The target is the bifunctional protein PyrR.

Target sequence: MSLPNPAELLPRMASDLRAHLAERGIERPRFVGIHTGGIWVAEALLRELGNQEPLGTLDVSFYRDDFTQNGLHPQVRPSALPFEIDGQHLVLVDDVLMSGRTIRAALNELFDYGRPASVTLVCLLDLNARELPIRPDVVGQTLSLGRDERVKLVGPAPLALERKVLSSAS

Starting binder sequence: NELTEAEKKVLEMFAFLKDLKKIAKGFEKLIVKTGIMTEAMKAFFEFYEEQIKEYNEEYEKLEEER

This is the structural model for those sequences.
Amino acid sequence: MSLPNPAELLPRMASDLRAHLAERGIERPRFVGIHTGGIWVAEALLRELGNQEPLGTLDVSFYRDDFTQNGLHPQVRPSALPFEIDGQHLVLVDDVLMSGRTIRAALNELFDYGRPASVTLVCLLDLNARELPIRPDVVGQTLSLGRDERVKLVGPAPLALERKVLSSAS
Amino acid sequence: NELTEAEKKVLEMFAFLKDLKKIAKGFEKLIVKTGIMTEAMKAFFEFYEEQIKEYNEEYEKLEEER
């Protein structure tokens, strides 16, 4: 299956998100992007929506329960939430939804800051490989990859998807 | 499952970052609620970002050696 062009998905995703929020009476959503691809997708969505509110960012490396081969964690990035979380309607953005564990980690991180009124999940891709009851409210495209395949979002400009075949190297 | 001394150092740096992140979250929540960022908070955020940079550099060195 060929990989979609993110630029072609984003306008529809923005339209779908606008409709989703309107149906729920959400007038001032606060956007939060998950490092790093989620931030790029969130920035693109905000441009499509004409929304100039500040974007929050999350790094979820501290909530991962898996390690690299030697128990090391990947790179760490600072989180920044320039708005209150309590009572807010959040739009949480990630690039690729696979198992759902990254989203669980992001929710853990968000709830440390406060108790949102709602969280709408937006993902560029859904790999249809959920291991948790976590499903996007807005998705660019759902697609399935082979067991030894991965997909990576490259950016920030332009956004592009690259297919990777897992190597036998550890 | 034995870790090298370099690997132990990186894990200790990561654990330290976890503790710093708790402080950073507290300051961020307070700044959002009050609109006040003190000089001590600014110094802390600069220190925190420097520690992140040092960790990432040490992590990259280990990944290159693998």

All structures and binding effects described here, however plausible, are computed predictions rather than measurements.

Trial 1 applies L3S+N56Y to the starting design, the initial baseline, and is predicted to be damaging. Binder Asn56, in helix 2, rests against target Gln75 and hydrogen-bonds to the backbone of target Val76, whereas binder Leu3 sits in a loop without lasting contact. The variant cannot be placed reliably on the target. Loss of the asparagine's hydrogen bond is a possible cause, though neither edit is isolated.

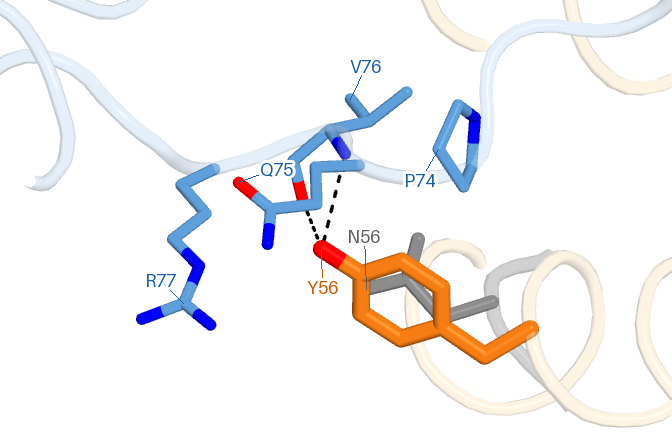
N56Y beside target Pro74, Gln75, Val76 and Arg77, with the old side chain in gray, the new one in orange and target residues in blue. Dashes in these pictures mark polar contacts in a single prediction; the description keeps to bonds found in a majority of the models.

In trial 2, K25E+E28R is predicted to be tolerated, and the baseline stands. In binder helix 1, Glu25 replaces the salt bridges of Lys25 to target Glu109 and Asp112 with a close approach of like charges. Binder Arg28 keeps the hydrogen bond to the target Leu81 backbone but loses that to target Tyr113. New bonds from binder Lys21 and Lys29 to target Asp112 may offset the repulsion.

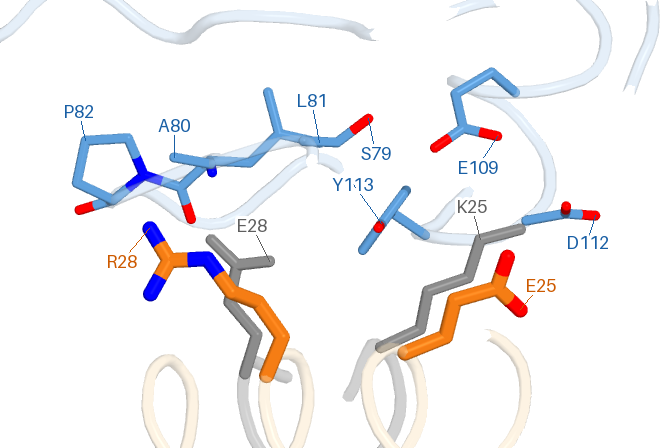
K25E and E28R with target Ala80, Leu81, Glu109, Asp112 and Tyr113.

Trial 3, Y59V+E65Q, yields a predicted gain and becomes the baseline. In helix 2, binder Tyr59 lies along the target loop from Leu72 to Gln75, while the smaller valine touches only His73. Binder Phe14 now reaches target Pro74, and binder Tyr55 hydrogen-bonds to that proline's backbone, so reduced bulk may let the loop settle differently. Binder position 65 has no stable contact before or after, but a contribution cannot be excluded.

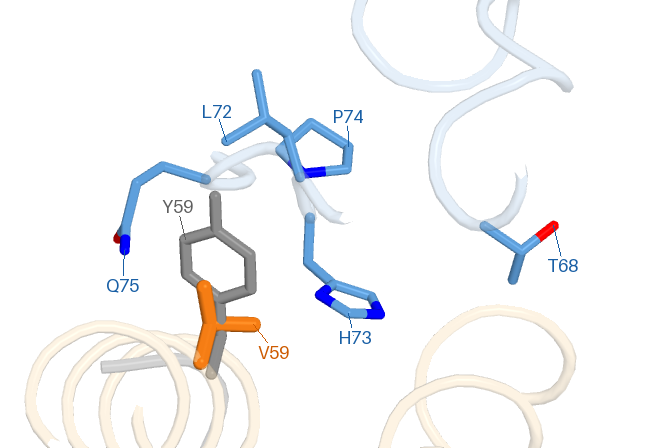
Y59V with target Thr68, Leu72, His73, Pro74 and Gln75.

E28Q, in trial 4, is predicted to be advantageous and is carried forward. Binder Gln28 retains the hydrogen bond to the target Leu81 backbone, while giving up the glutamate's packing against target Ala80 and Leu81 and its bond to target Tyr113. Binder Lys25 gains packing against target Asp112. A neutral amide, able both to donate and to accept hydrogen bonds, may suit this stretch of backbone better than a carboxylate that is costly to strip of water.

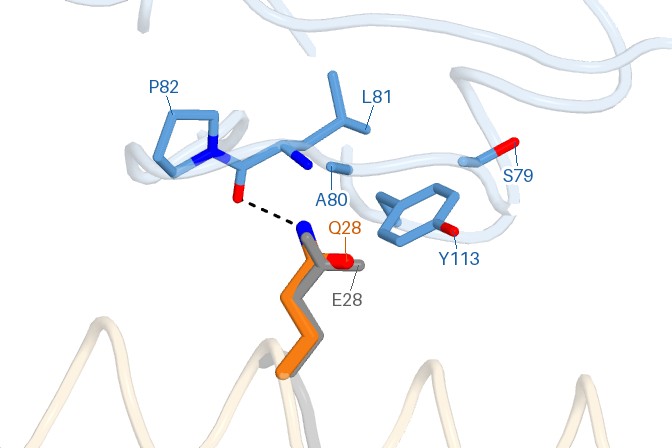
E28Q beside target Ser79, Ala80, Leu81, Pro82 and Tyr113.

For F14M+L17M in trial 5, the predicted effect is negative. In helix 1, binder Phe14 contacts target Phe62, Phe67, Pro74 and Val76, and binder Leu17 contacts target Phe62 and Val76. Both methionines keep Phe62 but lose Val76, and Met14 also exchanges target Phe67 for Thr68. Flexible chains probably fill this hydrophobic patch less well, although the cost cannot be divided between the edits.

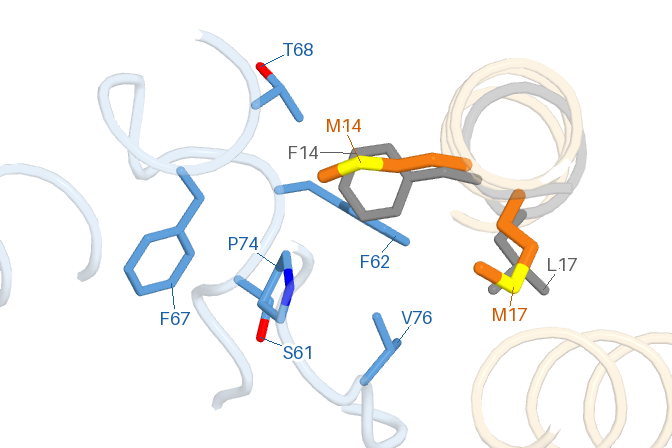
F14M and L17M among target Phe62, Phe67, Thr68, Pro74 and Val76.

Trial 6 introduces F14I+N56K and gives a large predicted loss. The edits remove both the binder's aromatic ring beside target Phe62 and its amide bonded to the target Val76 backbone. No dependable bound arrangement emerges, so the new contacts are unknown and either edit could be responsible.

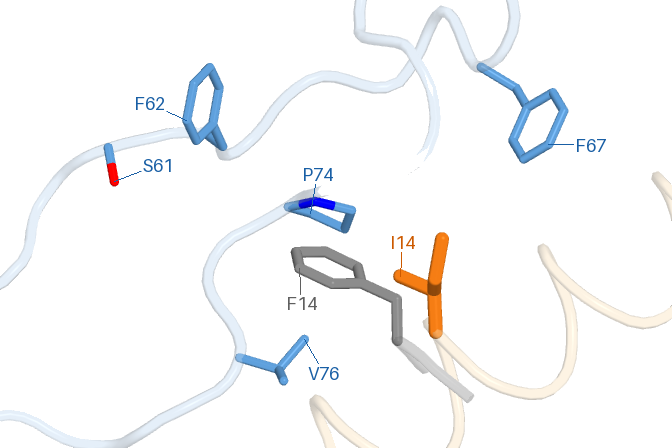
F14I with target Ser61, Phe62, Phe67, Pro74 and Val76.

L3N+R66V, in trial 7, is predicted to be neutral and is not adopted. In the binder's terminal loops, Leu3 only grazes target Gln69 and Arg66 leans on target Gly71. Neither replacement holds a contact, which suggests that the chain ends contribute little.

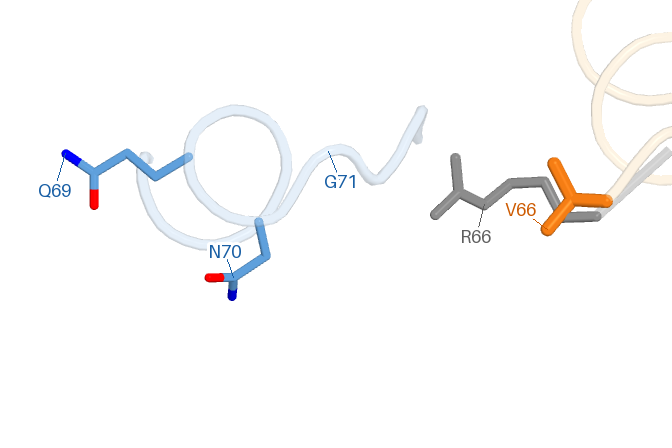
R66V near target Gln69, Asn70 and Gly71.

In trial 8, L17I+N56F is predicted to be severely damaging. Isoleucine alters the branching of a binder side chain lying against target Phe62 and Val76, and phenylalanine cannot reproduce the hydrogen bond of binder Asn56. The variant's placement is too uncertain to interpret. The same uncertainty accompanies tyrosine and lysine at position 56, pointing to a need for the asparagine, though each comes with another edit.

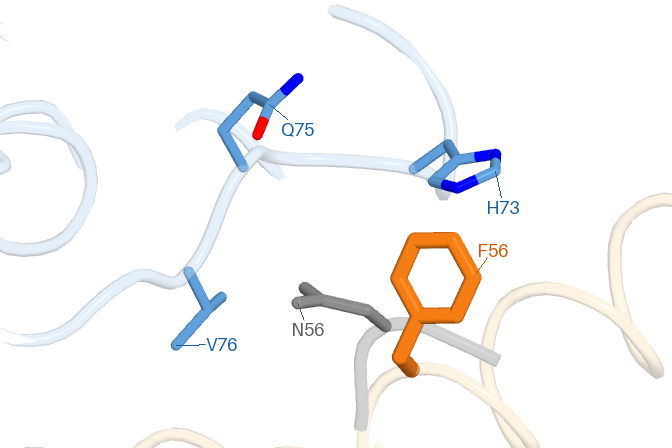
N56F beside target His73, Gln75 and Val76.

Trial 9 combines F14I+Q28M, with a negative predicted effect. Of the phenylalanine's partners, binder Ile14 retains only target Phe62. Binder Met28 lies against target Ser79, Ala80 and Tyr113 but makes no hydrogen bond to the Leu81 backbone. Binder Leu17, Lys21 and Leu62 also lose contacts, consistent with a looser fit to which both edits could contribute.

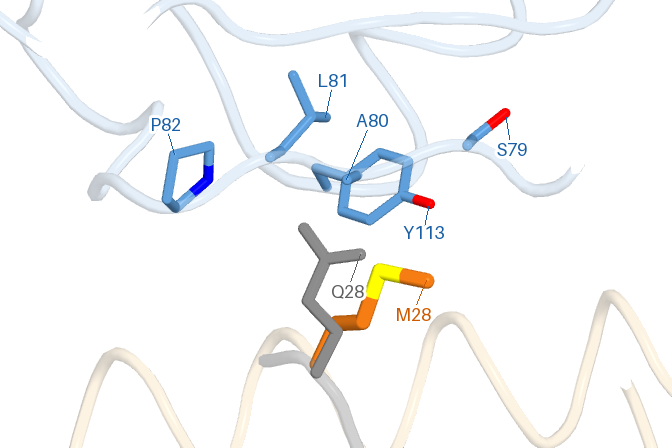
Q28M with target Ser79, Ala80, Leu81, Pro82 and Tyr113.

Trial 10 tests Q28M alone, and the result is a predicted loss. Binder Met28 touches only target Tyr113, and the bond to the target Leu81 backbone is again absent. Methionine is close to glutamine in size, so the missing polar group is the likely explanation.

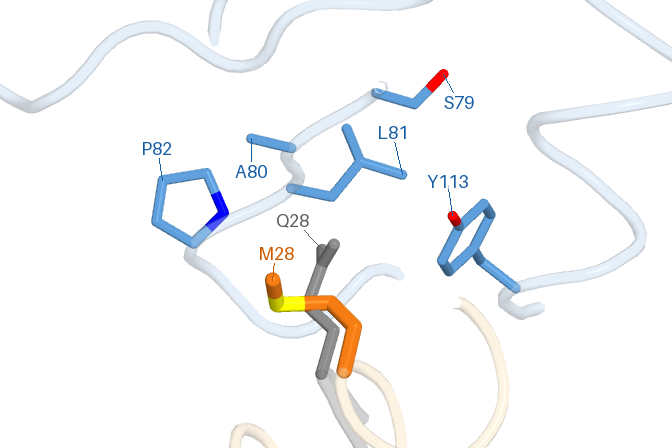
Q28M beside the target segment from Ser79 to Pro82 and target Tyr113.

With K21H in trial 11, the predicted effect is positive, and the edit joins the baseline. Binder Lys21, in helix 1, forms a salt bridge with target Glu109, bonds to the backbone of target Asp59 and rests on target Phe62. Histidine keeps the Phe62 contact and both packs against and hydrogen-bonds to Glu109, while binder Phe14 gains target Ser61. A compact polar ring appears well suited to a site that is partly aromatic and partly acidic.

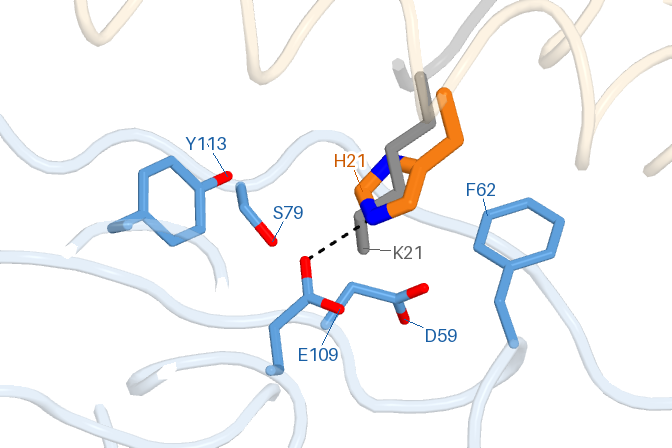
K21H among target Asp59, Phe62, Ser79, Glu109 and Tyr113.

F14I on its own, in trial 12, is predicted to be damaging. Binder Ile14 keeps target Phe62 and Phe67 but no longer reaches Ser61, Pro74 or Val76, and binder Leu17 also parts from Val76. The shorter, branched side chain seems unable to span the gap between the target's helix and loop as the phenyl ring does.

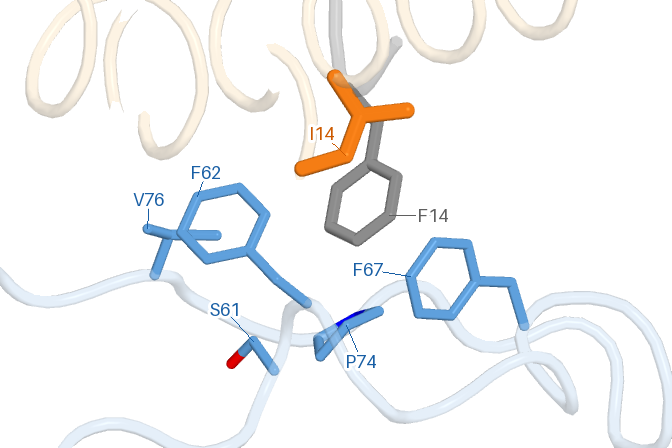
F14I among target Ser61, Phe62, Phe67, Pro74 and Val76.

Trial 13, Q28V+V32K, produces a large predicted loss. Binder Val28 still touches target Tyr113 but cannot make the glutamine's hydrogen bonds to the backbone of target Ser79 and Leu81. A turn further along helix 1, binder Lys32 trades the valine's packing against target Pro82, Phe83 and Glu84 for a salt bridge to Glu84 and a bond to the Tyr113 backbone. The new polar contacts apparently fail to compensate for what the edits together remove.

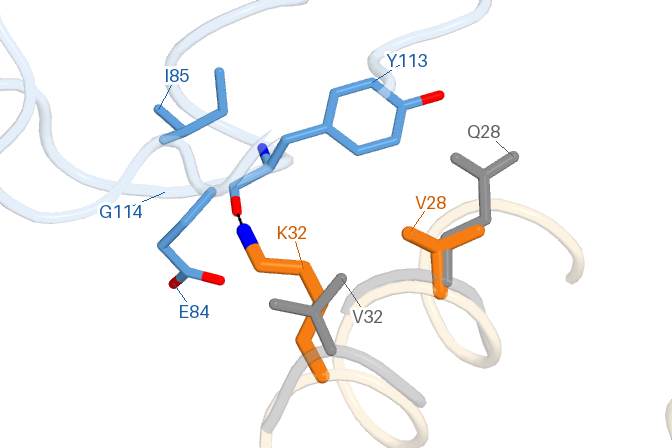
V32K and Q28V with target Glu84, Ile85, Tyr113 and Gly114, the old binder being superimposed on the new pose.

In trial 14, K33R+Y55F has a negative predicted effect. Binder Phe55, in helix 2, stays against target Val76 but lacks the hydroxyl that bonds to the target Pro74 backbone. In helix 1, binder Lys33 only brushes target Glu84, and arginine makes no persistent contact. The missing hydroxyl is the likelier cause, although it is not tested separately.

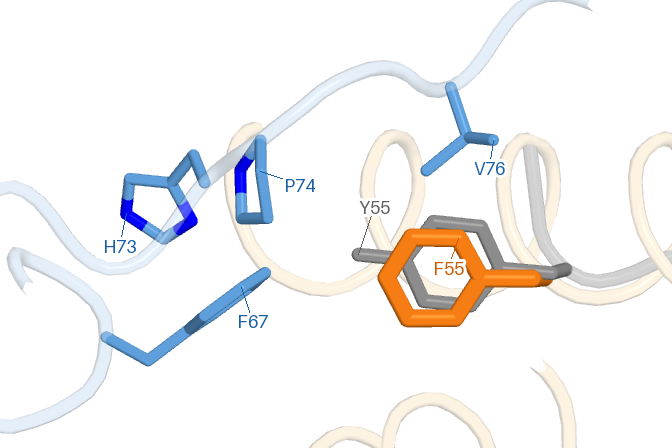
Y55F with target Phe67, His73, Pro74 and Val76.

L62I, in trial 15, is predicted to be tolerated and leaves the baseline unchanged. Binder Leu62, late in helix 2, rests against target His73, which isoleucine scarcely reaches. This peripheral contact seems to matter little.

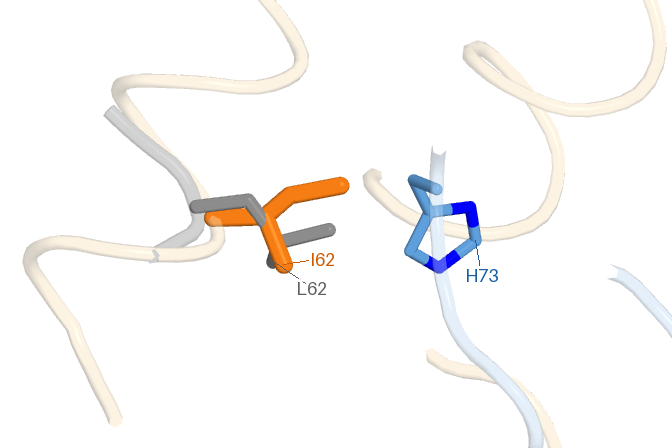
L62I beside target His73.

Trial 16 introduces K25I+E49L and gives a large predicted gain, so both edits are retained. Binder Ile25 gives up the salt bridges to target Glu109 and Asp112 but still packs against Asp112 and Tyr113. In helix 2, binder Leu49 settles onto target Pro78, which the glutamate hardly contacts. Binder His21 also gains packing and a hydrogen bond with target Tyr63. Nonpolar side chains plausibly cover the tyrosine and proline rings at a lower desolvation cost than charged ones, but neither edit can be credited alone.

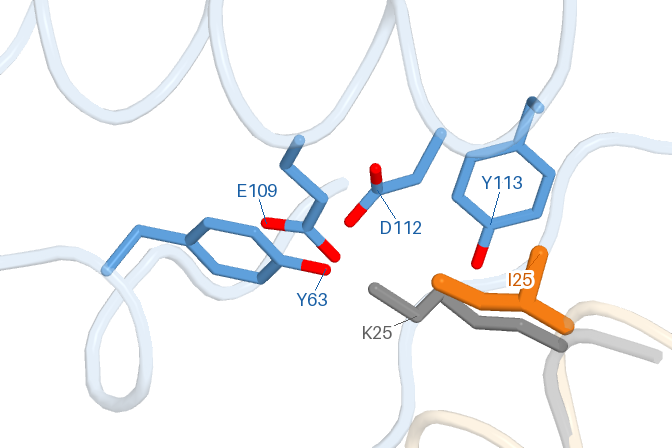
K25I with target Tyr63, Glu109, Asp112 and Tyr113.

For Q28Y+Y55L in trial 17, the predicted effect is strongly negative. In the baseline, binder Gln28 bonds to the backbone of target Ser79 and Leu81, and binder Tyr55 to that of target Pro74. The variant has no trustworthy bound position. Disturbing backbone recognition from both helices at once is a reasonable, though unconfirmed, explanation.

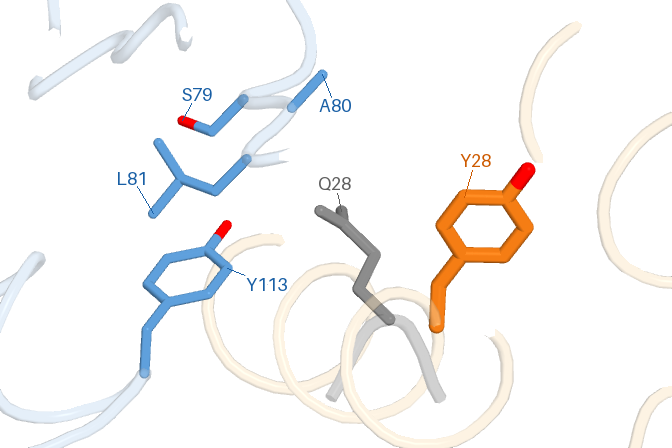
Q28Y with target Ser79, Ala80, Leu81 and Tyr113, the variant being superimposed on the earlier design's pose.

Trial 18, R66Q, brings essentially no predicted change and is not adopted. Binder Arg66 hydrogen-bonds to the backbone of target Gly71, whereas glutamine finds no lasting partner. A bond from a presumably mobile chain end appears dispensable.

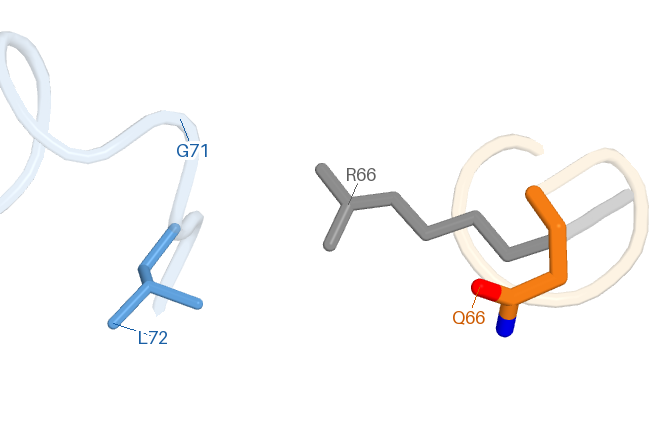
R66Q near target Gly71 and Leu72.

The best design overall is the baseline from trial 16. It carries K21H+K25I+E28Q+E49L+Y59V+E65Q and is predicted to bind far better than the starting design, through a confidently modelled interface.

Final binder sequence: NELTEAEKKVLEMFAFLKDLHKIAIGFQKLIVKTGIMTEAMKAFFEFYLEQIKEYNEEVEKLEEQR

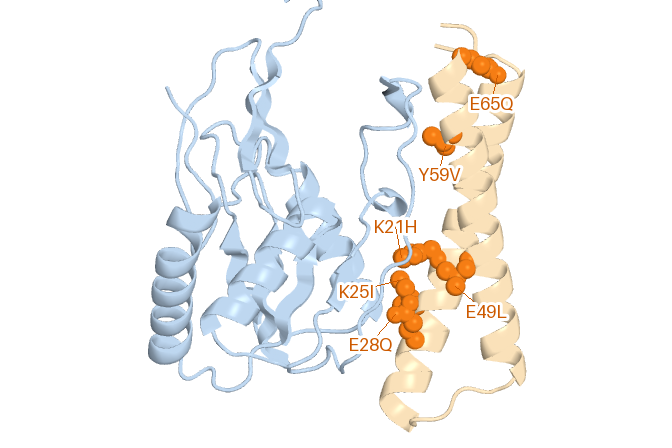
The whole final complex, with the target in pale blue, the binder in pale orange and side chains that differ from the start as orange spheres.

Against PyrR, the predictions favor hydrophobic packing combined with hydrogen bonds to the target's loop backbone. In binder helix 1, they favor an aromatic Phe14 against target Phe62 and Val76, supported by Leu17, and a polar ring, His21, bonded to target Tyr63 and Glu109. Further along, binder position 28 does best with a neutral amide facing the backbone of target Ser79 and Leu81, and binder Val32 supplies a small nonpolar contact with target Pro82 and Phe83. In helix 2, the predictions favor keeping the hydroxyl of binder Tyr55 and the amide of binder Asn56, which bond to the backbone of target Pro74 and Val76, respectively. They also favor the nonpolar binder pair Ile25 and Leu49, against target Tyr113 and Pro78, and a small binder Val59 beside target His73. The evidence for binder positions 17, 25, 32, 49, 55, 56 and 59 comes only from combined edits.

The changes to avoid, by these predictions, are replacing the ring at binder position 14 with an aliphatic chain and removing hydrogen bonding at position 28, and probably also losing the Tyr55 hydroxyl, enlarging position 56 or placing lysine at position 32. Salt bridges to target Glu109 and Asp112 need not be preserved at binder positions 21 and 25, and binder position 62 and the chain ends appear to offer little leverage.